ParE from Cytophagales is a plasmid stabilization protein, a member of a family of toxins found in bacterial toxin-antitoxin systems. The site considered here spans a helical surface, a neighbouring strand and the loops around them.

Target sequence: MVSRIIEWSPRARNEFDKIVAYLINKWGKSSAIKFINRVEEVLAHISKSPNIYPQSGQRKHVRRCVVAKQVSLYFKVDELKIELVTFFDTRLNPSKKKL

Starting minibinder of 85 residues: MTEIEKFMELFIYQLLGAAFFTPFDPDNPDKSMMSLEEAEKTFEDEVKAQIKNNSSLSKDDVKYLKKNYDKYLKKFMKEHKKRRQ

Predicted complex (target, then binder):
């Protein structure tokens, strides 16, 4: 099957790095590595079957994937690429929500 | 297997991955995993999101999901309960 290229927006990179830093600080490198591996697995599945993820909003064409209990990934898909828009961690951002 | 059935199998598989993936507290993995209550609520919310917000689903697909909701919930919860052990 055709694989789409994964492009990381600056915001997605920054939010991902915040989660990794949190995990390192709170529970050590092994927990952060497990999260990184989970994200890699999720990105592979998104690339193969992006349409199994619901849109986040009517006009944005942004889809949302639940990565873990507290973490969602927002992304856009087109014919050639998956653009990562942001990661959202409810523990780090309990009252903040972005679409 | 129909396309909507394949869709639901992949959907459940992906959601189970999220429910079990919980290295956030390696000393207390049960606290990091979704509880049975959290998993059921998550499944409900995610199916509602599919119905409301997935433009890849036709009107017939939505009818199928509503009609078969309990079947797929039972399948998901059975797998989550089994894997939590």
């Amino acid at each position: 099957m055709v694989s789409r290229i994964i492009e990381w927006s600056p915001r997605a990179r920054n939010e991902f790095d915040k989660i990794v830093a949190y995990l390192i600080n709170k529970w050590g490198k092994s927990s952060a590595i497990k999260f990184i591996n989970r994200v890699e697995e999720v990105l592979a599945h998104i690339s193969k079957s992006p349409n199994i993820y619901p849109q986040s909003g009517q006009r944005k064409h942004v889809r949302r994937c639940v990565v873990a209990k507290q973490v969602s990934l927002y992304f856009k898909v087109d014919e050639l690429k998956i653009e990562l828009v942001t990661f959202f961690d409810t523990r780090l951002n309990p009252s903040k929500k972005k679409l | 297997m129909t396309e909507i059935e394949k869709f639901m199998e992949l959907f459940i598989y992906q959601l189970l991955g999220a429910a079990f993936f919980t290295p956030f507290d390696p000393d207390n993995p049960d606290k990091s995993m979704m509880s049975l209550e959290e998993a059921e609520k998550t499944f409900e919310d995610e199916v509602k999101a599919q119905i409301k917000n997935n433009s890849s689903l036709s009107k017939d697909d939505v009818k199928y999901l509503k009609k078969n909701y309990d079947k797929y919930l039972k399948k998901f919860m059975k797998e989550h309960k089994k894997r939590r052990q």

Every structure and binding outcome described here was computed rather than measured.

In the starting model, the binder's first helix lay against target His45, Ile52, Tyr53 and Val66. The following loop reached target Trp27 and the stretch from Ser31 to Arg38. The second helix formed salt bridges with target Arg64 and Lys69, while its far end and the next loop met target Asn51 to Gln55 and Arg63. Each step was made on the current lead, the best design up to that point.

With Phe20Thr made, recognition of the target was predicted to improve. Neither side chain at this position in the first helix held a steady contact with ParE, and binder Ser55 lost a hydrogen bond to target Gln55, so the contacts did not explain the gain. The variant became the current lead.

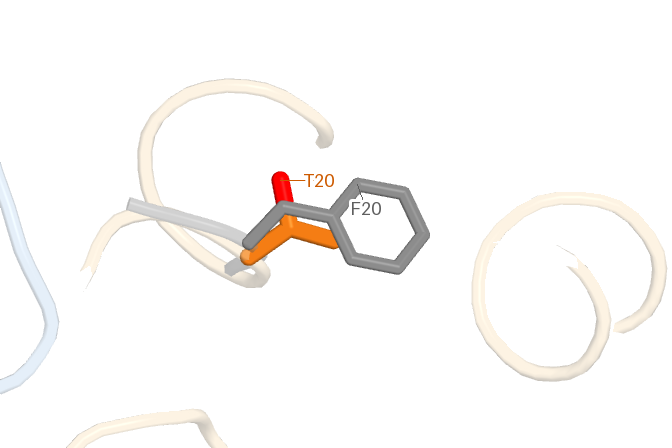
Phe20Thr, with the old side chain gray and the new one orange; target residues, blue in the close-ups, are too distant to appear here. Dashes in these pictures mark polar contacts in a single prediction; a bond that most other predictions lack is treated as absent in the text.

Carrying Gln14Ile, the design was expected to bind more weakly than the current lead. The glutamine, in the first helix, had both packed against and hydrogen-bonded to target His45 and Tyr53. Isoleucine rested against target Ile52 and Tyr53, but its branched hydrocarbon side chain probably suited this partly polar spot less well. Glutamine was retained.

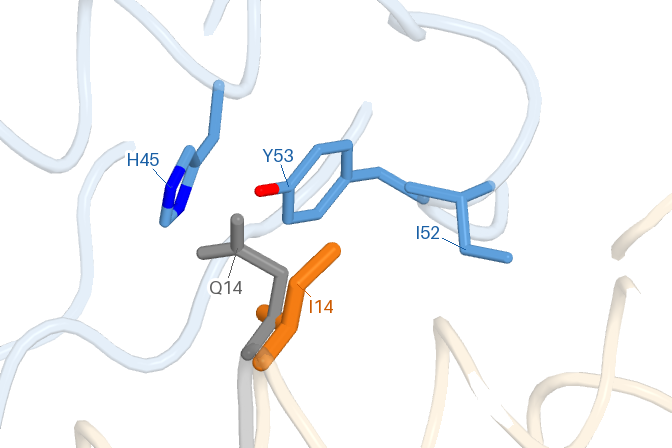
Gln14Ile beside target His45, Ile52 and Tyr53.

For the variant Ala18Glu/Lys31Phe/Ser32Val, predicted affinity fell far below that of the current lead. Binder Ala18 had sat against target Val66, while in the loop the backbone of Lys31 had hydrogen-bonded to target Lys69, which Ser32 only grazed. The variant could not be placed reliably and was dropped. A larger, charged group beside the valine was a plausible cause, though not an isolated one.

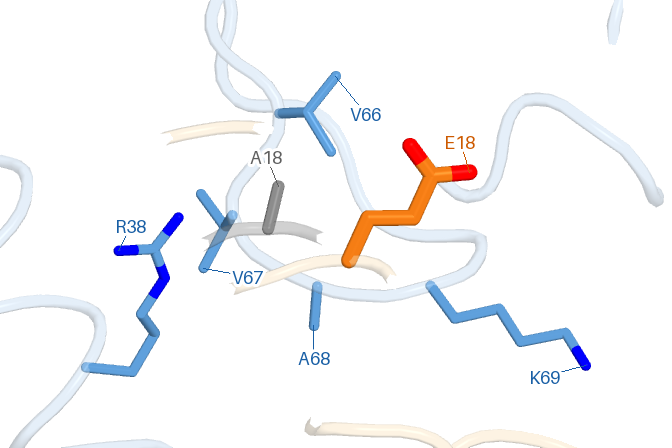
Ala18Glu with target Arg38 and Val66 to Lys69.

Once Asp25Ala/Asn54Leu/Ser56Asn was introduced, modelled recognition deteriorated. Among these loop changes, Ala25 gave up a hydrogen bond and most of the contact with target Trp27, and Leu54 lost both the bond to the backbone of target Asn51 and the packing against Pro54. Binder Asn56 gained hydrogen bonds to target Asn51 and Arg63, apparently too little compensation, and the set was discarded.

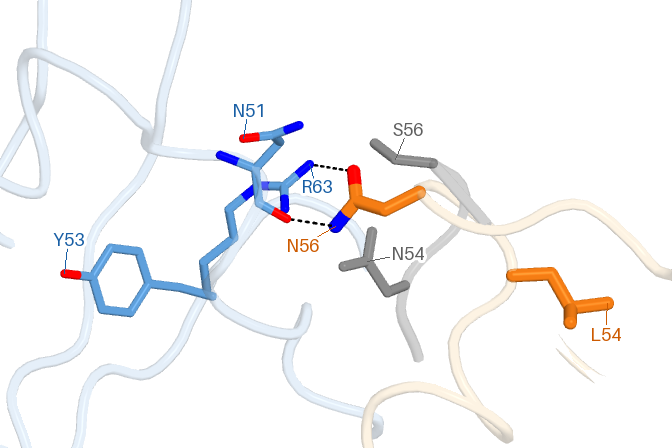
Asn54Leu/Ser56Asn near target Asn51, Tyr53 and Arg63, with the old binder overlaid on the new pose.

Bearing Phe11Ile/Ala18Leu/Asn54Phe, the binder was predicted to be far weaker than the current lead, which stayed in place. Binder Phe11 had only brushed target Ile52, whereas Ala18 had met target Val66 and Asn54 had bonded to the backbone of target Asn51. No dependable complex emerged. Crowding at position 18 or loss of the amide at 54 could each have contributed.

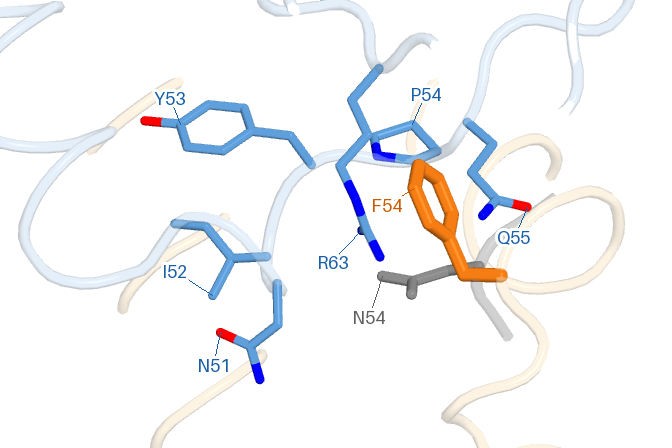
Asn54Phe overlaid on the earlier pose, with target Asn51 to Gln55 and Arg63.

The variant Glu46Lys showed a large decrease in computed affinity. From the second helix, the glutamate had formed a salt bridge with target Arg64 and leaned on Val66. Lysine would set one positive charge against another, a likely reason why no convincing binding arrangement was found. Glutamate stayed.

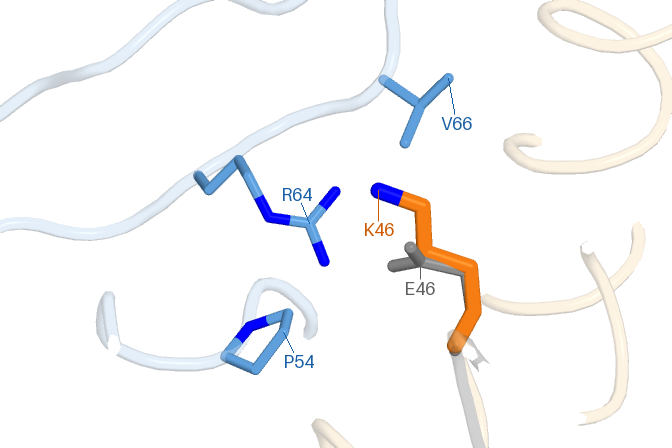
Glu46Lys overlaid on the earlier pose, with target Pro54, Arg64 and Val66.

When Ala18Lys was made, predicted recognition deteriorated sharply. The alanine's methyl group had fitted against Val66 on the target strand, and with lysine the binder's position became uncertain. This single change suggested that a long, charged side chain could not be accommodated where helix met strand. It was not kept.

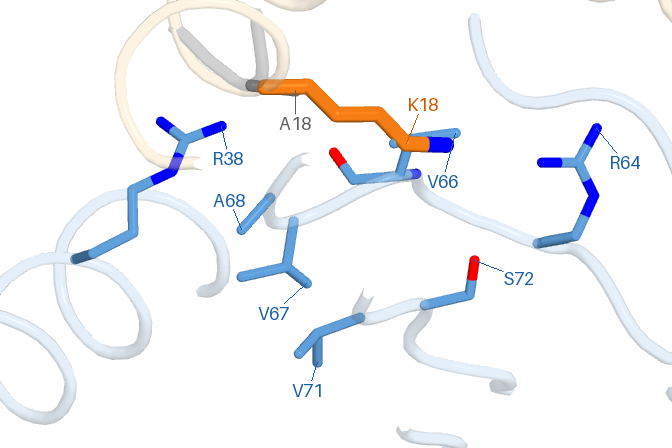
Ala18Lys overlaid on the earlier pose, near target Arg38, Arg64, Val66 and Ala68.

With Gln50Phe, the design was modelled as a weaker binder than the current lead. The glutamine, in the second helix, had hydrogen-bonded to the backbone of target Ile52 and lain against Pro54. Phenylalanine offered only packing against Ile52, which seemed a poor exchange for an amide able to satisfy a backbone group. The change was set aside.

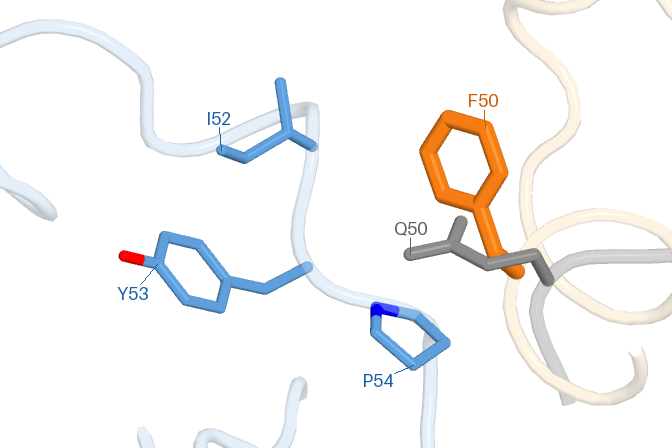
Gln50Phe beside target Ile52, Tyr53 and Pro54.

In the variant Tyr13Pro/Pro23Gly/Ser55Asp, predicted affinity roughly matched that of the current lead. Proline in the first helix lost the tyrosine's contact with target His45. In the loops, Gly23 traded packing against target Leu23 for a backbone hydrogen bond to Ser31, and Asp55 gained a salt bridge with target Arg63. Gains and losses may have cancelled, and the lead was unchanged.

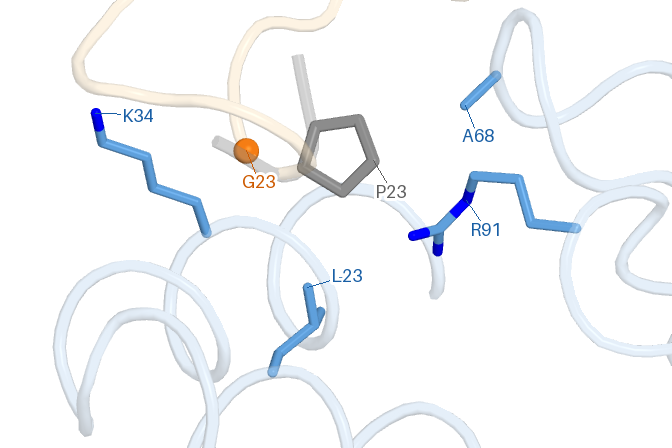
Pro23Gly with target Leu23, Lys34, Ala68 and Arg91.

After Phe7Leu/Leu10Phe/Ile51Thr, recognition was expected to deteriorate greatly. Phe7 and Leu10, a turn apart on the binder's first helix, had both pressed against target Ile52, while binder Ile51 had no lasting target contact. The variant had no reliable placement and was rejected. Swapping the two hydrophobic shapes may have spoiled their fit, although threonine could also have unsettled the second helix.

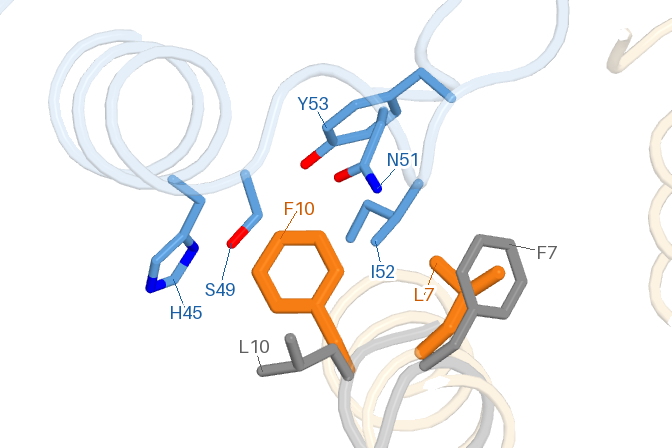
Phe7Leu/Leu10Phe overlaid on the earlier pose, near target His45, Ile52 and Tyr53.

Carrying Leu10Glu/Phe21Arg/Glu46Gly, the binder was predicted to be much weaker than the current lead. The changes put a charge where Leu10 had met target Ile52, another where Phe21 had nestled among target Lys34, Phe35, Arg38 and Ala68, and removed the acidic partner of target Arg64. Any of these could account for the lack of a credible complex, and none was carried forward.

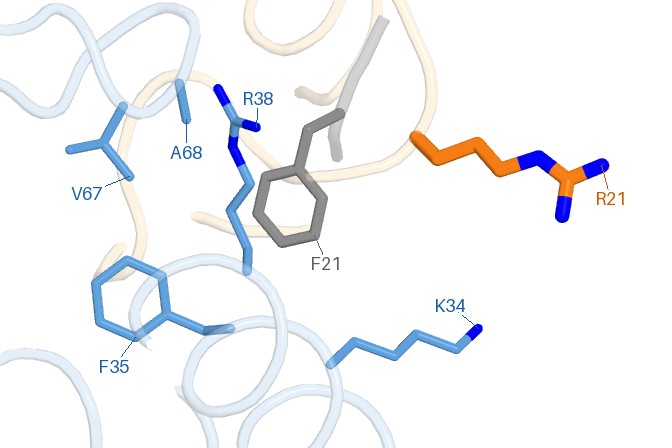
Phe21Arg overlaid on the earlier pose, near target Lys34, Phe35, Arg38 and Ala68.

For Phe21Tyr/Leu36Glu/Thr42Leu, computed affinity increased relative to the current lead. In the second helix, Leu42 reached target Val66, where threonine had made no steady contact, while position 36 stayed clear of the target. Tyr21 kept only target Arg38 from the phenylalanine's partners. Elsewhere, binder Ser55 gained hydrogen bonds to target Gln55, and binder Glu38 packed against target Lys69. Added hydrophobic cover for Val66 was a reasonable explanation, but no change was tested alone. All three passed into the new current lead.

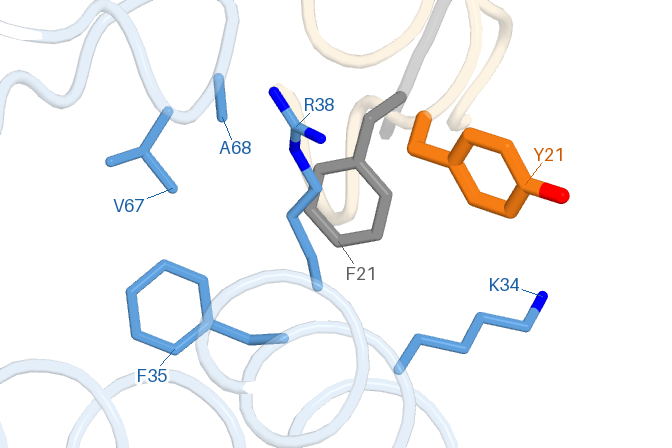
Phe21Tyr with target Lys34, Phe35, Arg38, Val67 and Ala68.

With Phe24Asp/Asn53Val/Ser55His in place, modelled recognition deteriorated severely. Asp24 still touched target Trp27 and added a salt bridge with Arg91, but no longer offered the tryptophan an aromatic ring. Val53 and His55 stayed against target Gln55, yet both positions lost their backbone hydrogen bonds to it, and binder Asn54 lost its bond to target Arg63. Either region could have been responsible, and the lead stood.

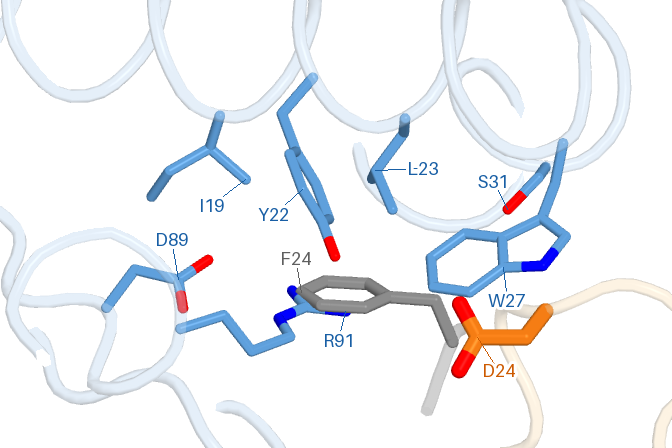
Phe24Asp near target Leu23, Trp27, Ser31 and Arg91.

Bearing Met33Leu, the design was expected to bind less well than the current lead. This loop methionine had no persistent target contact, and leucine merely skimmed target Lys69. Binder Glu38 lost its packing against that lysine, while Tyr21 gained a hydrogen bond to the backbone of target Phe35. These small shifts gave no clear explanation, and methionine was kept.

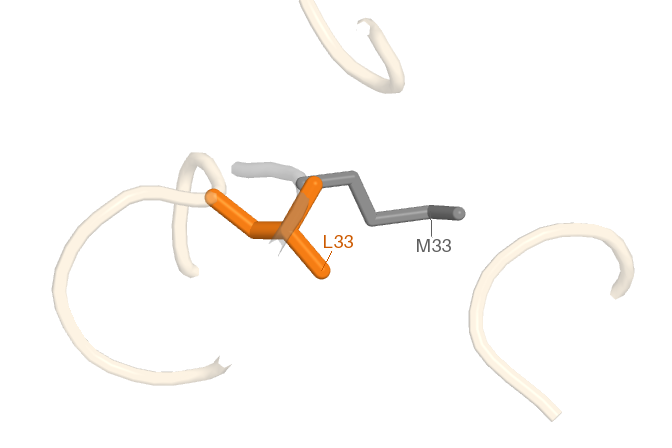
Met33Leu, with no target residue near enough to be drawn.

The variant Ala18Tyr had far lower predicted affinity than the current lead. In place of alanine's contact with target Val66, tyrosine packed against target Pro54 and Arg64 and hydrogen-bonded to their backbones, with the binder in a different pose. The ring probably could not fit the original arrangement, so its new contacts reflected displacement. Alanine remained.

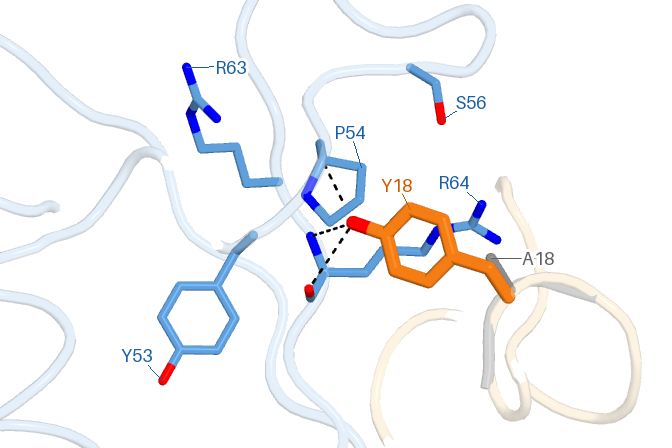
Ala18Tyr near target Pro54, Arg63 and Arg64, with the old binder overlaid on the new pose.

When Gln14Leu/Tyr21Gln/Pro26Trp was introduced, recognition was predicted to worsen greatly. Leu14 spread across target His45, Ile52 and Tyr53, but Gln21 scarcely reached target Arg38, and Trp26 lay against target Arg91 rather than Trp27. Binder Ser56 also lost its hydrogen bond to target Arg63. A loosened loop may have outweighed the extra helix packing, and the set was dropped.

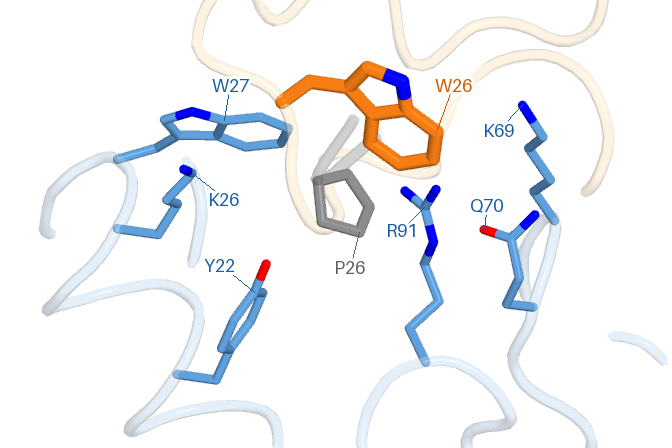
Pro26Trp near target Tyr22, Trp27, Lys69 and Arg91.

Carrying Gln14Ser, the binder was computed to be about as strong as the current lead. In this lead, the glutamine simply rested against target Tyr53, without its earlier hydrogen bonds, and serine preserved that contact. A small polar residue thus appeared sufficient here, but it brought no advantage and was not adopted.

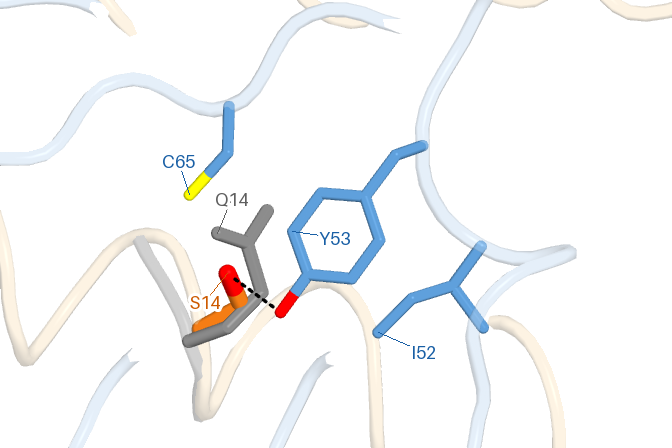
Gln14Ser beside target Ile52, Tyr53 and Cys65.

For Gln14Tyr/Ala18Trp/Asn54Phe, expected affinity decreased steeply. Bulky rings replaced the binder's contacts with target Tyr53 and Val66, along with the amide that had bonded to target Asn51 and Arg63. The model found no trustworthy arrangement, and the lead was retained. The result agreed with crowding at position 18, though all three changes may have mattered.

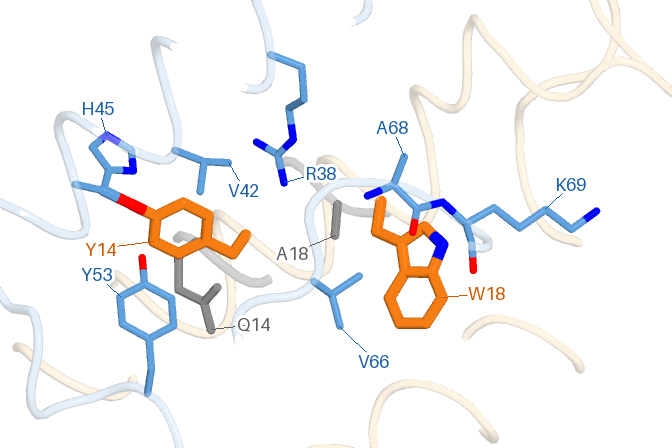
Gln14Tyr/Ala18Trp near target Arg38, His45, Tyr53 and Val66.

With Pro26Val made, predicted recognition continued essentially unaltered. The loop proline had lain against target Trp27, which valine only brushed, and binder Glu38 lost its packing against target Lys69. Neither contact seemed decisive, and the current lead was left as it was.

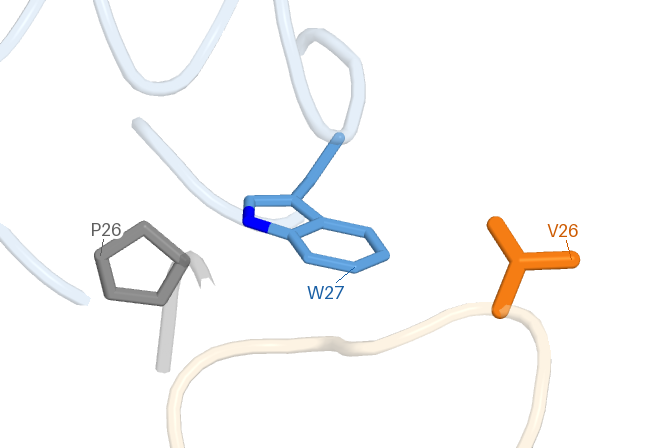
Pro26Val beside target Trp27, with the old binder overlaid on the new pose.

The best design overall carried Phe20Thr/Phe21Tyr/Leu36Glu/Thr42Leu. It was predicted to bind far better than the starting design, and its interface was modelled with confidence.

Final sequence: MTEIEKFMELFIYQLLGAATYTPFDPDNPDKSMMSEEEAEKLFEDEVKAQIKNNSSLSKDDVKYLKKNYDKYLKKFMKEHKKRRQ

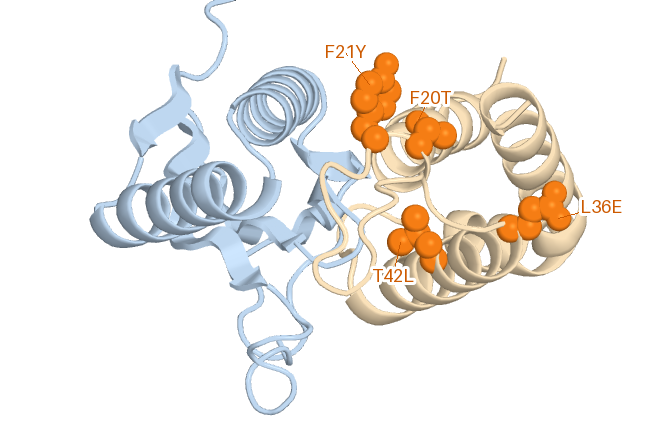
The final complex, with the target pale blue, the binder pale orange and the side chains that differ from the start as orange spheres.

Taken together, the predictions favoured a close fit along the target strand. The clearest requirements were a small side chain at binder position 18, with alanine facing target Val66, and an acidic one at 46, with glutamate facing target Arg64. The best design added Leu42 against Val66 and kept hydrophobic Phe7 and Leu10 against target Ile52, with aromatic Tyr21 and Phe24 against target Arg38 and Trp27 respectively, although these positions were tested only in combinations.

Along the target loop from Asn51 to Gln55, the models preferred hydrogen bonding, from binder Gln50 and, less certainly, Asn53, Asn54 and Ser55. Binder position 14 accepted polar glutamine or serine, and position 26 proline or valine. Threonine at 20 and methionine at 33 were favoured for reasons the contacts did not reveal. The predictions argued most strongly against bulk or charge at binder position 18 and a positive charge at 46, and also against exchanging the glutamines at 14 and 50 for hydrophobic side chains.